# Mutating a nanobody against a Lysobacter STAS/SEC14 protein

The target, a STAS/SEC14 domain-containing protein from Lysobacter (possibly just one domain of it): MEVTMQTDVRIAGDTLILRIEGHATLADARAAAFDAVMLCRDRGLRRLLLDFLDAAVEPPPFYVQRIDIVQEWAEAAPDGFSLALAAPEALLRPDRAGLYVASRLGLDAHAFTDRVEADRWLRQVRPEETPHERRPAP

The starting nanobody: QVQLVESGGGLVQAGGSLRLSCVVSGSAISEANFGWYRQAPGKQRELVAAIFSVGATFYVDSVKGRFTISKDNAKKTVYLQMNSLKPEDTADYFCNLIGGRYSIDSVWGQGTQVTVSS

Predicted structure:
Amino acid sequence: MEVTMQTDVRIAGDTLILRIEGHATLADARAAAFDAVMLCRDRGLRRLLLDFLDAAVEPPPFYVQRIDIVQEWAEAAPDGFSLALAAPEALLRPDRAGLYVASRLGLDAHAFTDRVEADRWLRQVRPEETPHERRPAP
Amino acid sequence: QVQLVESGGGLVQAGGSLRLSCVVSGSAISEANFGWYRQAPGKQRELVAAIFSVGATFYVDSVKGRFTISKDNAKKTVYLQMNSLKPEDTADYFCNLIGGRYSIDSVWGQGTQVTVSS
């Protein structure tokens, strides 16, 4: 029996925060995340936190779906955009493939299993520069 | 071709309420982001509220607790319920398709004027 997904969307400083709690289908979680990227683009926001730590995404995405999701984020993202995904370990594996694809596409994205680490990484993103090379957080 | 038609604006006294409607034609409302924006004289257009394709909502601080964005997919309509209106809410209000996975092009309605008198 599926429990209704609960969402919260807010802006803190120049960061958009999408929080998902409860049971979510992959389709719904993916749609909400994309909508958050689009809202960032519309608002000129350069930082997004996807806080899925209290979400159960079932089924978790397969490898190809993870690549497709990161590609759609990169295509929609505004310039100078940083995205942190905070999520349970089961949702993040294998997250290195996603990081490789993100880097190749020029998207500054990283994944975390700890909300505080995700927020800290987003807050440490450097000011706007023509070259967008950034080192990912551990 | 997507078209957005706003209605429900008008003159209202401070403390009053209005409900704005945005009828969406030519596209599936359930798959796109929508926002209500406003533009006061001499000011830039600003987002007031947004509703995600999955129903998640966002509000700017100045309207939280007073305004409610919603949608009815069957009627292809996005709503903005505005309560406890203040003179600073006076503006042209616009519905906007912010975009979605299958269409990233933005679409604007013609606007509807809201005037709040003291």
């Amino acid at each position: 029996m599926e429990v209704t997904m609960q969402t919260d969307v807010r802006i803190a400083g120049d960061t958009l925060i999408l929080r998902i709690e409860g049971h979510a289908t992959l389709a719904d979680a993916r749609a909400a995340a994309f909508d958050a990227v689009m809202l960032c683009r519309d608002r000129g926001l350069r930082r997004l936190l996807l806080d899925f730590l209290d979400a159960a995404v079932e089924p978790p995405p397969f490898y190809v779906q993870r690549i497709d999701i990161v590609q759609e984020w990169a295509e929609a993202a505004p310039d100078g955009f940083s995205l942190a995904l905070a999520a349970p370990e089961a949702l993040l594996r294998p997250d290195r493939a996603g990081l490789y694809v993100a880097s190749r596409l020029g998207l500054d994205a990283h994944a975390f299993t700890d909300r505080v680490e995700a927020d800290r990484w987003l807050r440490q993103v450097r000011p706007e520069e023509t070259p967008h090379e950034r080192r990912p957080a551990p | 071709q997507v078209q957005l038609v706003e209605s429900g604006g008008g003159l209202v006294q401070a403390g009053g309420s209005l409900r704005l409607s945005c009828v969406v034609s030519g596209s599936a409302i359930s798959e796109a982001n929508f926002g209500w924006y406003r533009q006061a004289p001499g000011k830039q257009r600003e987002l007031v509220a947004a509703i995600f394709s999955v129903g998640a909502t966002f509000y700017v601080d100045s309207v939280k607790g007073r305004f409610t964005i919603s949608k009815d997919n069957a009627k292809k309509t996005v709503y903005l319920q505005m309560n406890s209106l203040k003179p600073e809410d006076t503006a042209d209000y616009f519905c906007n398709l912010i975009g979605g996975r299958y269409s990233i092009d933005s679409v604007w309605g013609q606007g509807t004027q809201v005037t709040v008198s003291s």

The site centred on a target helix carrying Asp35, Met38, Leu39 and Asp42, flanked by strand residues Val9 to Ile11 and by Glu75 and Ala76 on another helix. Residues are numbered sequentially along each chain, without an antibody scheme.

All structures, and all verdicts on binding, came from computation rather than experiment. Each candidate was compared with the template, the best design up to that point.

## S53N

The binder's Ser53, in CDR2, hydrogen-bonded to target Asp35 through both backbone and side chain. With asparagine there, the nanobody was predicted to bind far more weakly, and the template stayed unchanged. No reliable pose emerged, leaving the cause uncertain.

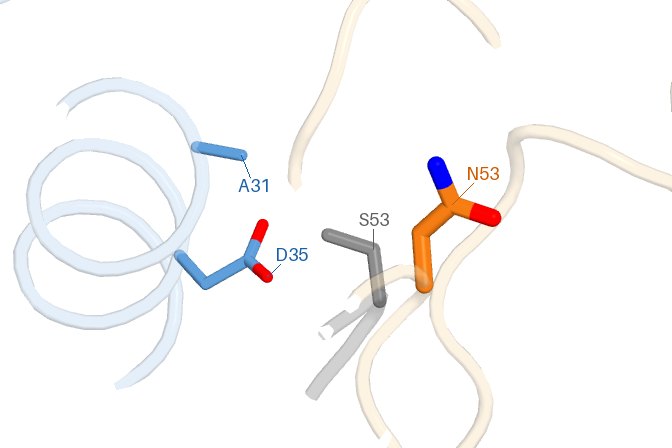
S53N beside target Ala31 and Asp35, with the old side chain gray, the new one orange and target residues blue. Each close-up shows one of several predicted models, with close polar atoms joined by dashes; the text follows the consensus of the predictions, so the two can differ.

## F52L

Next door, Phe52 lay against the target's Val9, Asp35, Ala36 and Leu39. Leucine was predicted to be very damaging and was dropped. The model could not place this candidate confidently, but a smaller side chain may underfill the space between strand and helix.

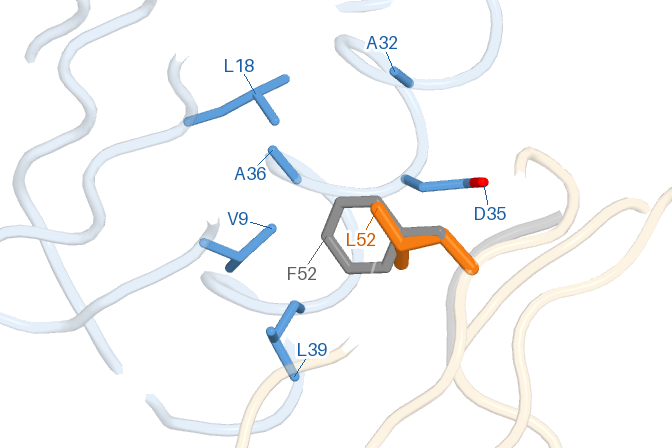
F52L, laid onto the earlier pose, with target Val9, Asp35, Ala36 and Leu39.

## G100S

Gly100, in the binder's CDR3, only grazed target Phe34 and Met38. Serine was predicted to boost binding and entered the template. It merely brushed Phe34, although the binder's Asn33 gained a hydrogen bond to Asp35. The benefit may have been indirect, since serine restricts a loop more than glycine does.

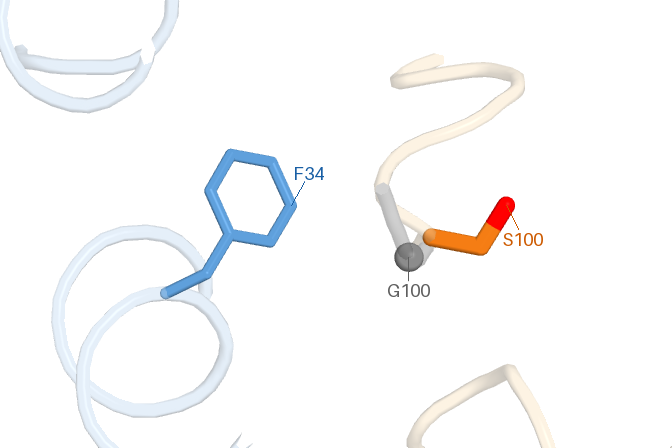
G100S next to target Phe34.

## S53R

Arginine replaced Ser53, the hydrogen-bonding partner of target Asp35. The modelled interface deteriorated sharply, and serine stayed. There was no trustworthy pose to inspect; despite its complementary charge, arginine may simply have been too long.

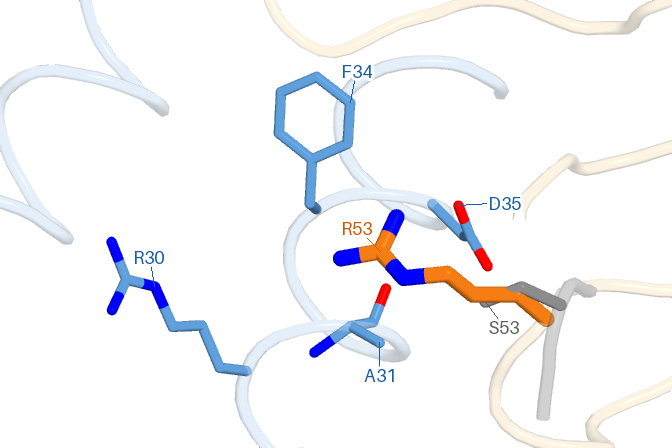
S53R, laid onto the earlier pose, near target Arg30, Ala31, Phe34 and Asp35.

## F52Y

This mutation added a hydroxyl to the binder ring resting on target Val9, Asp35, Ala36 and Leu39. It was predicted to be very harmful and was discarded. The pose was uncertain, but burying a polar group among mostly nonpolar neighbours could be costly.

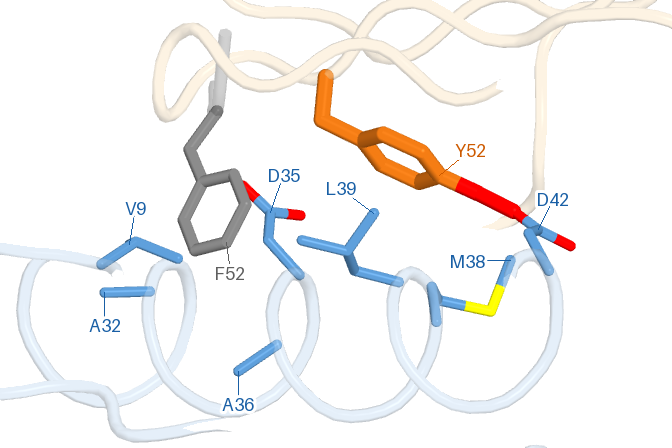
F52Y with target Val9, Asp35, Ala36 and Leu39.

## T57N

Thr57, in CDR2, made only glancing contact with target Val9. Asparagine was predicted to diminish binding greatly, so threonine remained. No dependable pose was found, and so slight a contact does not explain the loss.

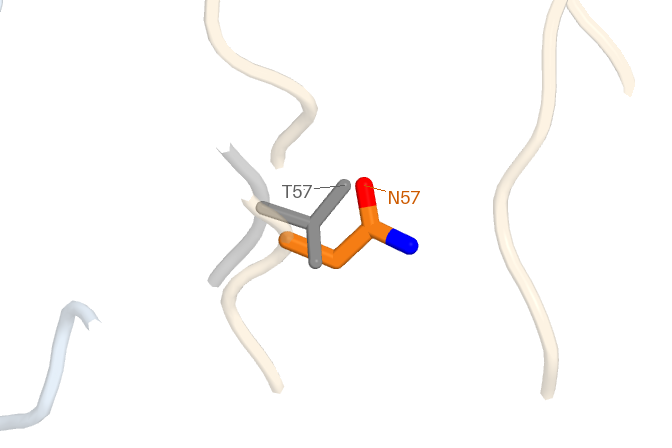
T57N, with no target residue close enough to be drawn.

## N33W

Asn33, in CDR1, packed against target Asp35 and hydrogen-bonded to its backbone and side chain. The tryptophan candidate was predicted to bind much more weakly and was set aside. Its ring reached Asp35, Met38 and Leu39, and the binder's Tyr37 now leaned on Asp42, but the binder's Ile98 lost Met38 and Asp42. The bulky ring probably disturbed the surrounding fit.

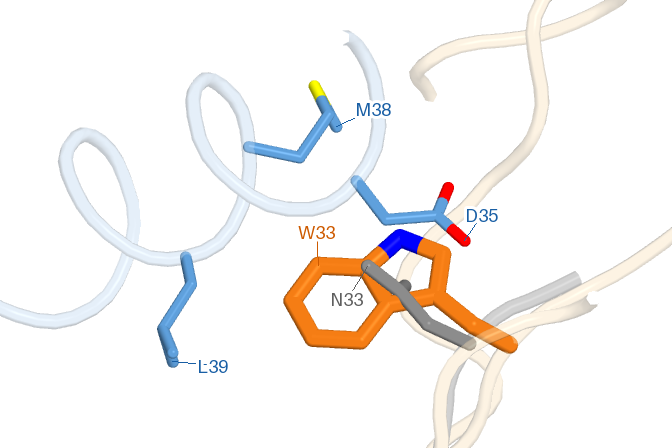
N33W against target Asp35, Met38 and Leu39.

## V54R

Val54, in CDR2, nestled against the target's Met5, Asp28 and Ala32. Arginine was predicted to be highly damaging and was not kept. No convincing pose resulted; a long, charged chain may fit poorly where a compact nonpolar one sat.

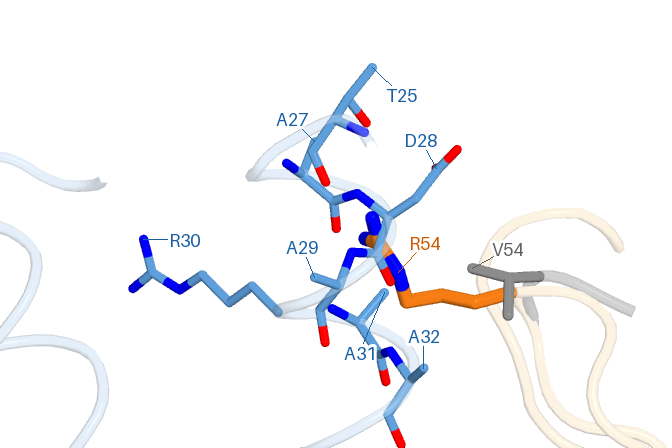
V54R, laid onto the earlier pose, near target Asp28, Ala31 and Ala32.

## I104L

Ile104, in CDR3, rested on target Met38. With leucine the modelled interface improved, and the template now carried G100S and I104L. Leucine kept Met38 and also reached Glu75 and Ala76, suggesting that its shape bridged the helices better. The gain came even though Asn33 lost its side-chain hydrogen bond to Asp35.

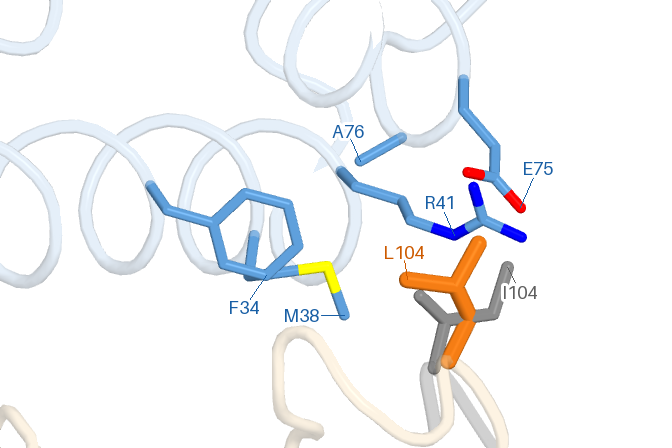
I104L with target Met38, Arg41, Glu75 and Ala76.

## V54T

Threonine preserved the shape of Val54, which touched target Met5, Asp28 and Ala32, while swapping a methyl for a hydroxyl. Predicted binding fell steeply, and valine stayed. The pose was unreliable, but together with V54R, this suggested that the patch prefers a nonpolar partner.

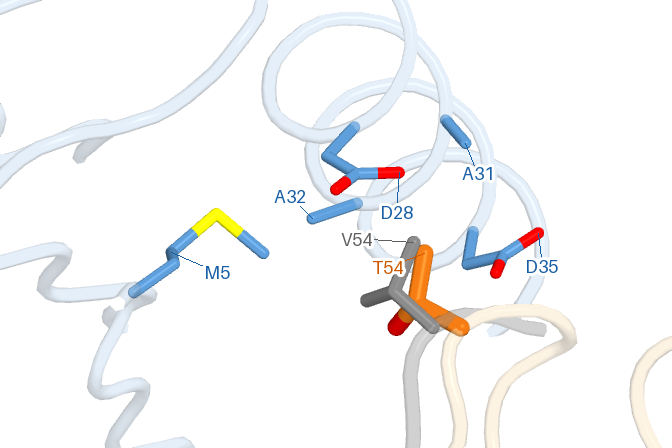
V54T near target Met5, Asp28 and Ala32.

## N33L

The binder's Asn33 still packed on target Asp35 and hydrogen-bonded to its backbone. Leucine was predicted to be advantageous and joined the template.

It gave up the hydrogen bond but covered Asp35, Met38 and Leu39. Elsewhere in the binder, Phe52 gained Ala32, while Ile98 lost Met38 but held Asp42. Tryptophan had reached the same target residues, so size probably mattered: leucine could cover the greasy patch with less crowding.

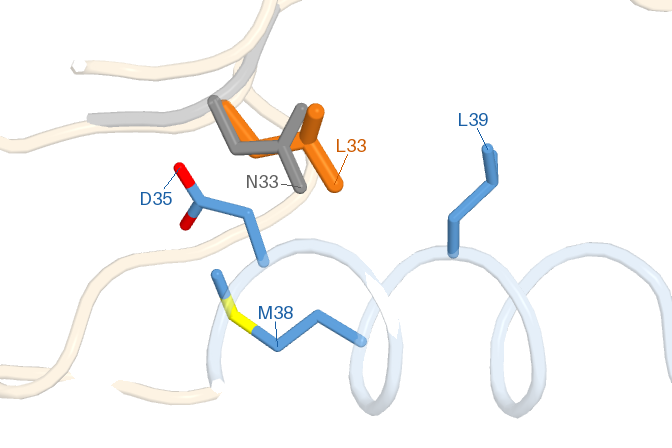
N33L against target Asp35, Met38 and Leu39.

## L104Y

By now the binder's Leu104 touched target Met38, Arg41, Glu75 and Ala76. Tyrosine was predicted to be tolerated, without a gain, so leucine remained. The ring traded Arg41 for Phe34, apparently an even exchange.

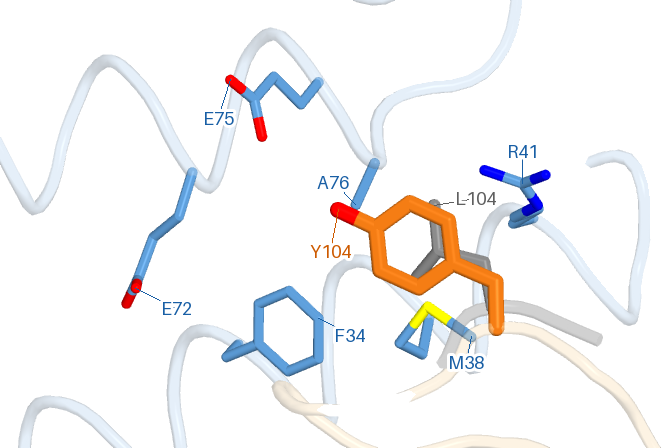
L104Y with target Phe34, Met38, Arg41, Glu75 and Ala76.

## S53N on the updated template

Ser53, still hydrogen-bonded to target Asp35, was again changed to asparagine. This time the mutation was predicted to be harmless, though it was not adopted. Asn53 kept the backbone hydrogen bond, lost the side-chain one and touched Ala31. The mutations acquired since the first attempt may together have made serine's hydroxyl dispensable.

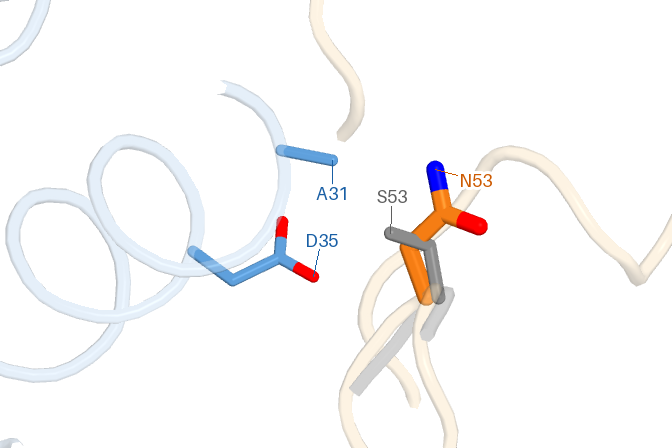
S53N on the updated template, beside target Ala31 and Asp35.

## I98V

Ile98, in CDR3, leaned on target Asp42. Shortening it to valine left predicted binding about the same, and the template kept isoleucine. Valine still reached Asp42, so the extra carbon seemed to add little.

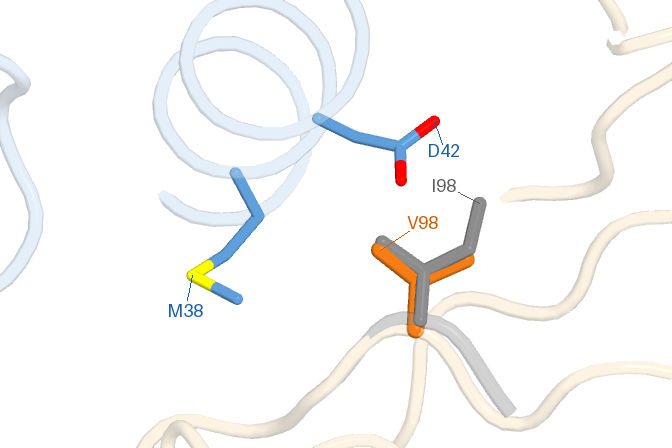
I98V near target Met38 and Asp42.

## F58R

Phe58, in CDR2, covered the target's Val9, Arg10, Ile11 and Leu39. Arginine was predicted to diminish binding severely and was left out. It kept the strand contacts but lost Leu39. Putting a positive charge on a largely nonpolar surface, beside Arg10, probably hurt as well.

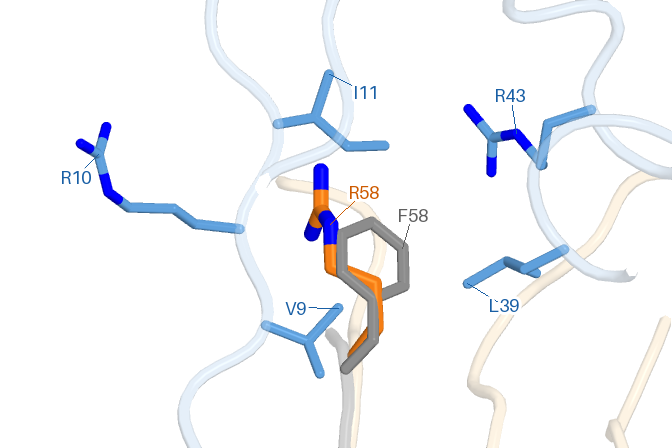
F58R with target Val9, Arg10, Ile11, Leu39 and Arg43.

## R101K

Arg101, in CDR3, had originally formed a salt bridge with target Glu72, but now only skimmed Phe34. Lysine made no real difference to predicted binding and was not carried forward. It settled against Phe34 while the binder's Leu104 lost Arg41, changes that may have been minor or offsetting.

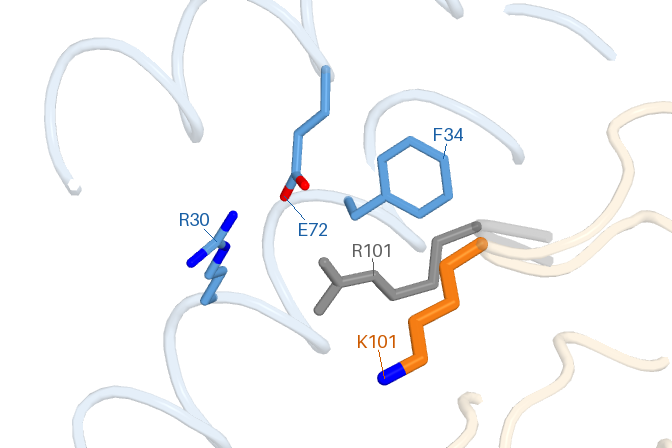
R101K near target Arg30, Phe34 and Glu72.

## R101Y

Tyrosine removed the charge of Arg101, with its faint contact to target Phe34. The modelled interface held steady, as did the template. The ring packed against Phe34 and Glu72, apparently too peripheral a contact to matter.

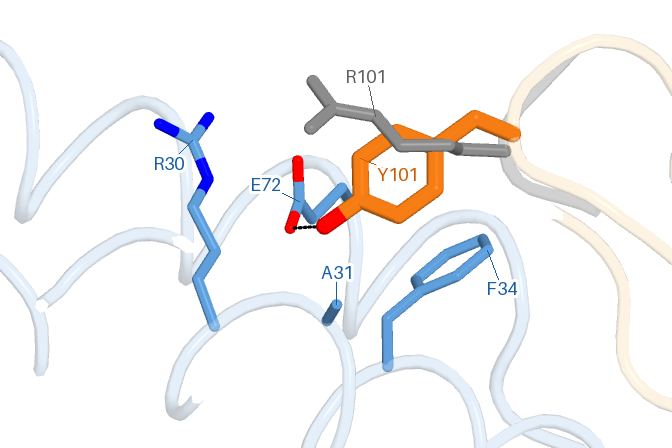
R101Y near target Arg30, Phe34 and Glu72.

## R101P

Proline put a rigid ring in place of Arg101, at the fringe of target Phe34. It was predicted to be tolerated, with no advantage, so arginine stayed. Proline also packed on Phe34; similar results from such different residues suggested an undemanding position.

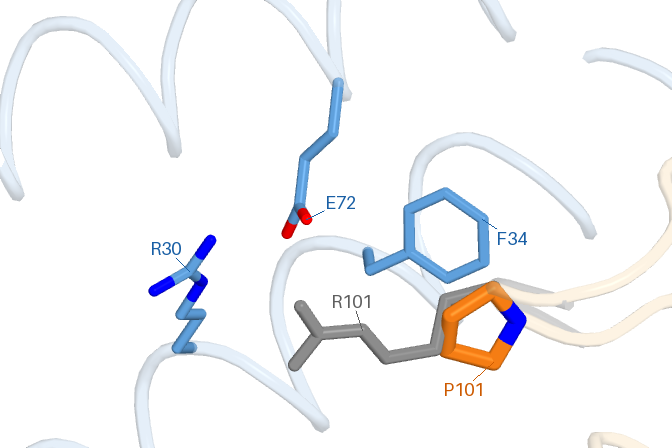
R101P near target Arg30, Phe34 and Glu72.

## The final design

The best design combined N33L, G100S and I104L: QVQLVESGGGLVQAGGSLRLSCVVSGSAISEALFGWYRQAPGKQRELVAAIFSVGATFYVDSVKGRFTISKDNAKKTVYLQMNSLKPEDTADYFCNLIGSRYSLDSVWGQGTQVTVSS

Its interface was modelled with confidence, and it was predicted to bind far more tightly than the starting nanobody.

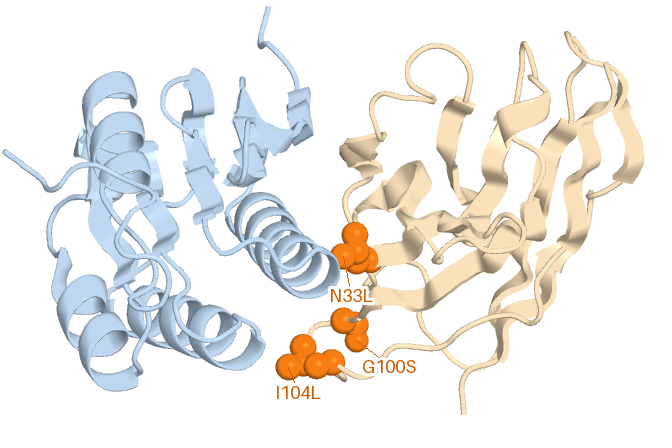
The final complex, target pale blue and binder pale orange, with side chains that differ from the start as orange spheres.

## What this target wants

The predictions favor a nonpolar CDR2 core: Phe52 between target Val9 and the Asp35 helix, Val54 against Met5 and Ala32, and Phe58 across Val9, Ile11 and Leu39. They also favor leucine at binder position 33, covering Met38 and Leu39, and leucine or tyrosine at 104, spanning Met38, Glu75 and Ala76.

Among the binder's polar residues, Ser53 is the safest partner for target Asp35, since asparagine was tolerated only on the later template. Ser100 and Thr57 are favored despite little direct contact. Tyr37 hydrogen-bonded to target Asp42 but was never varied. Position 101 appears flexible, and 98 accepts isoleucine or valine.

The predictions argue against arginine at 53, 54 or 58, a hydroxyl at 52 or 54, a smaller side chain such as leucine at 52, asparagine at 57, and tryptophan's bulk at 33.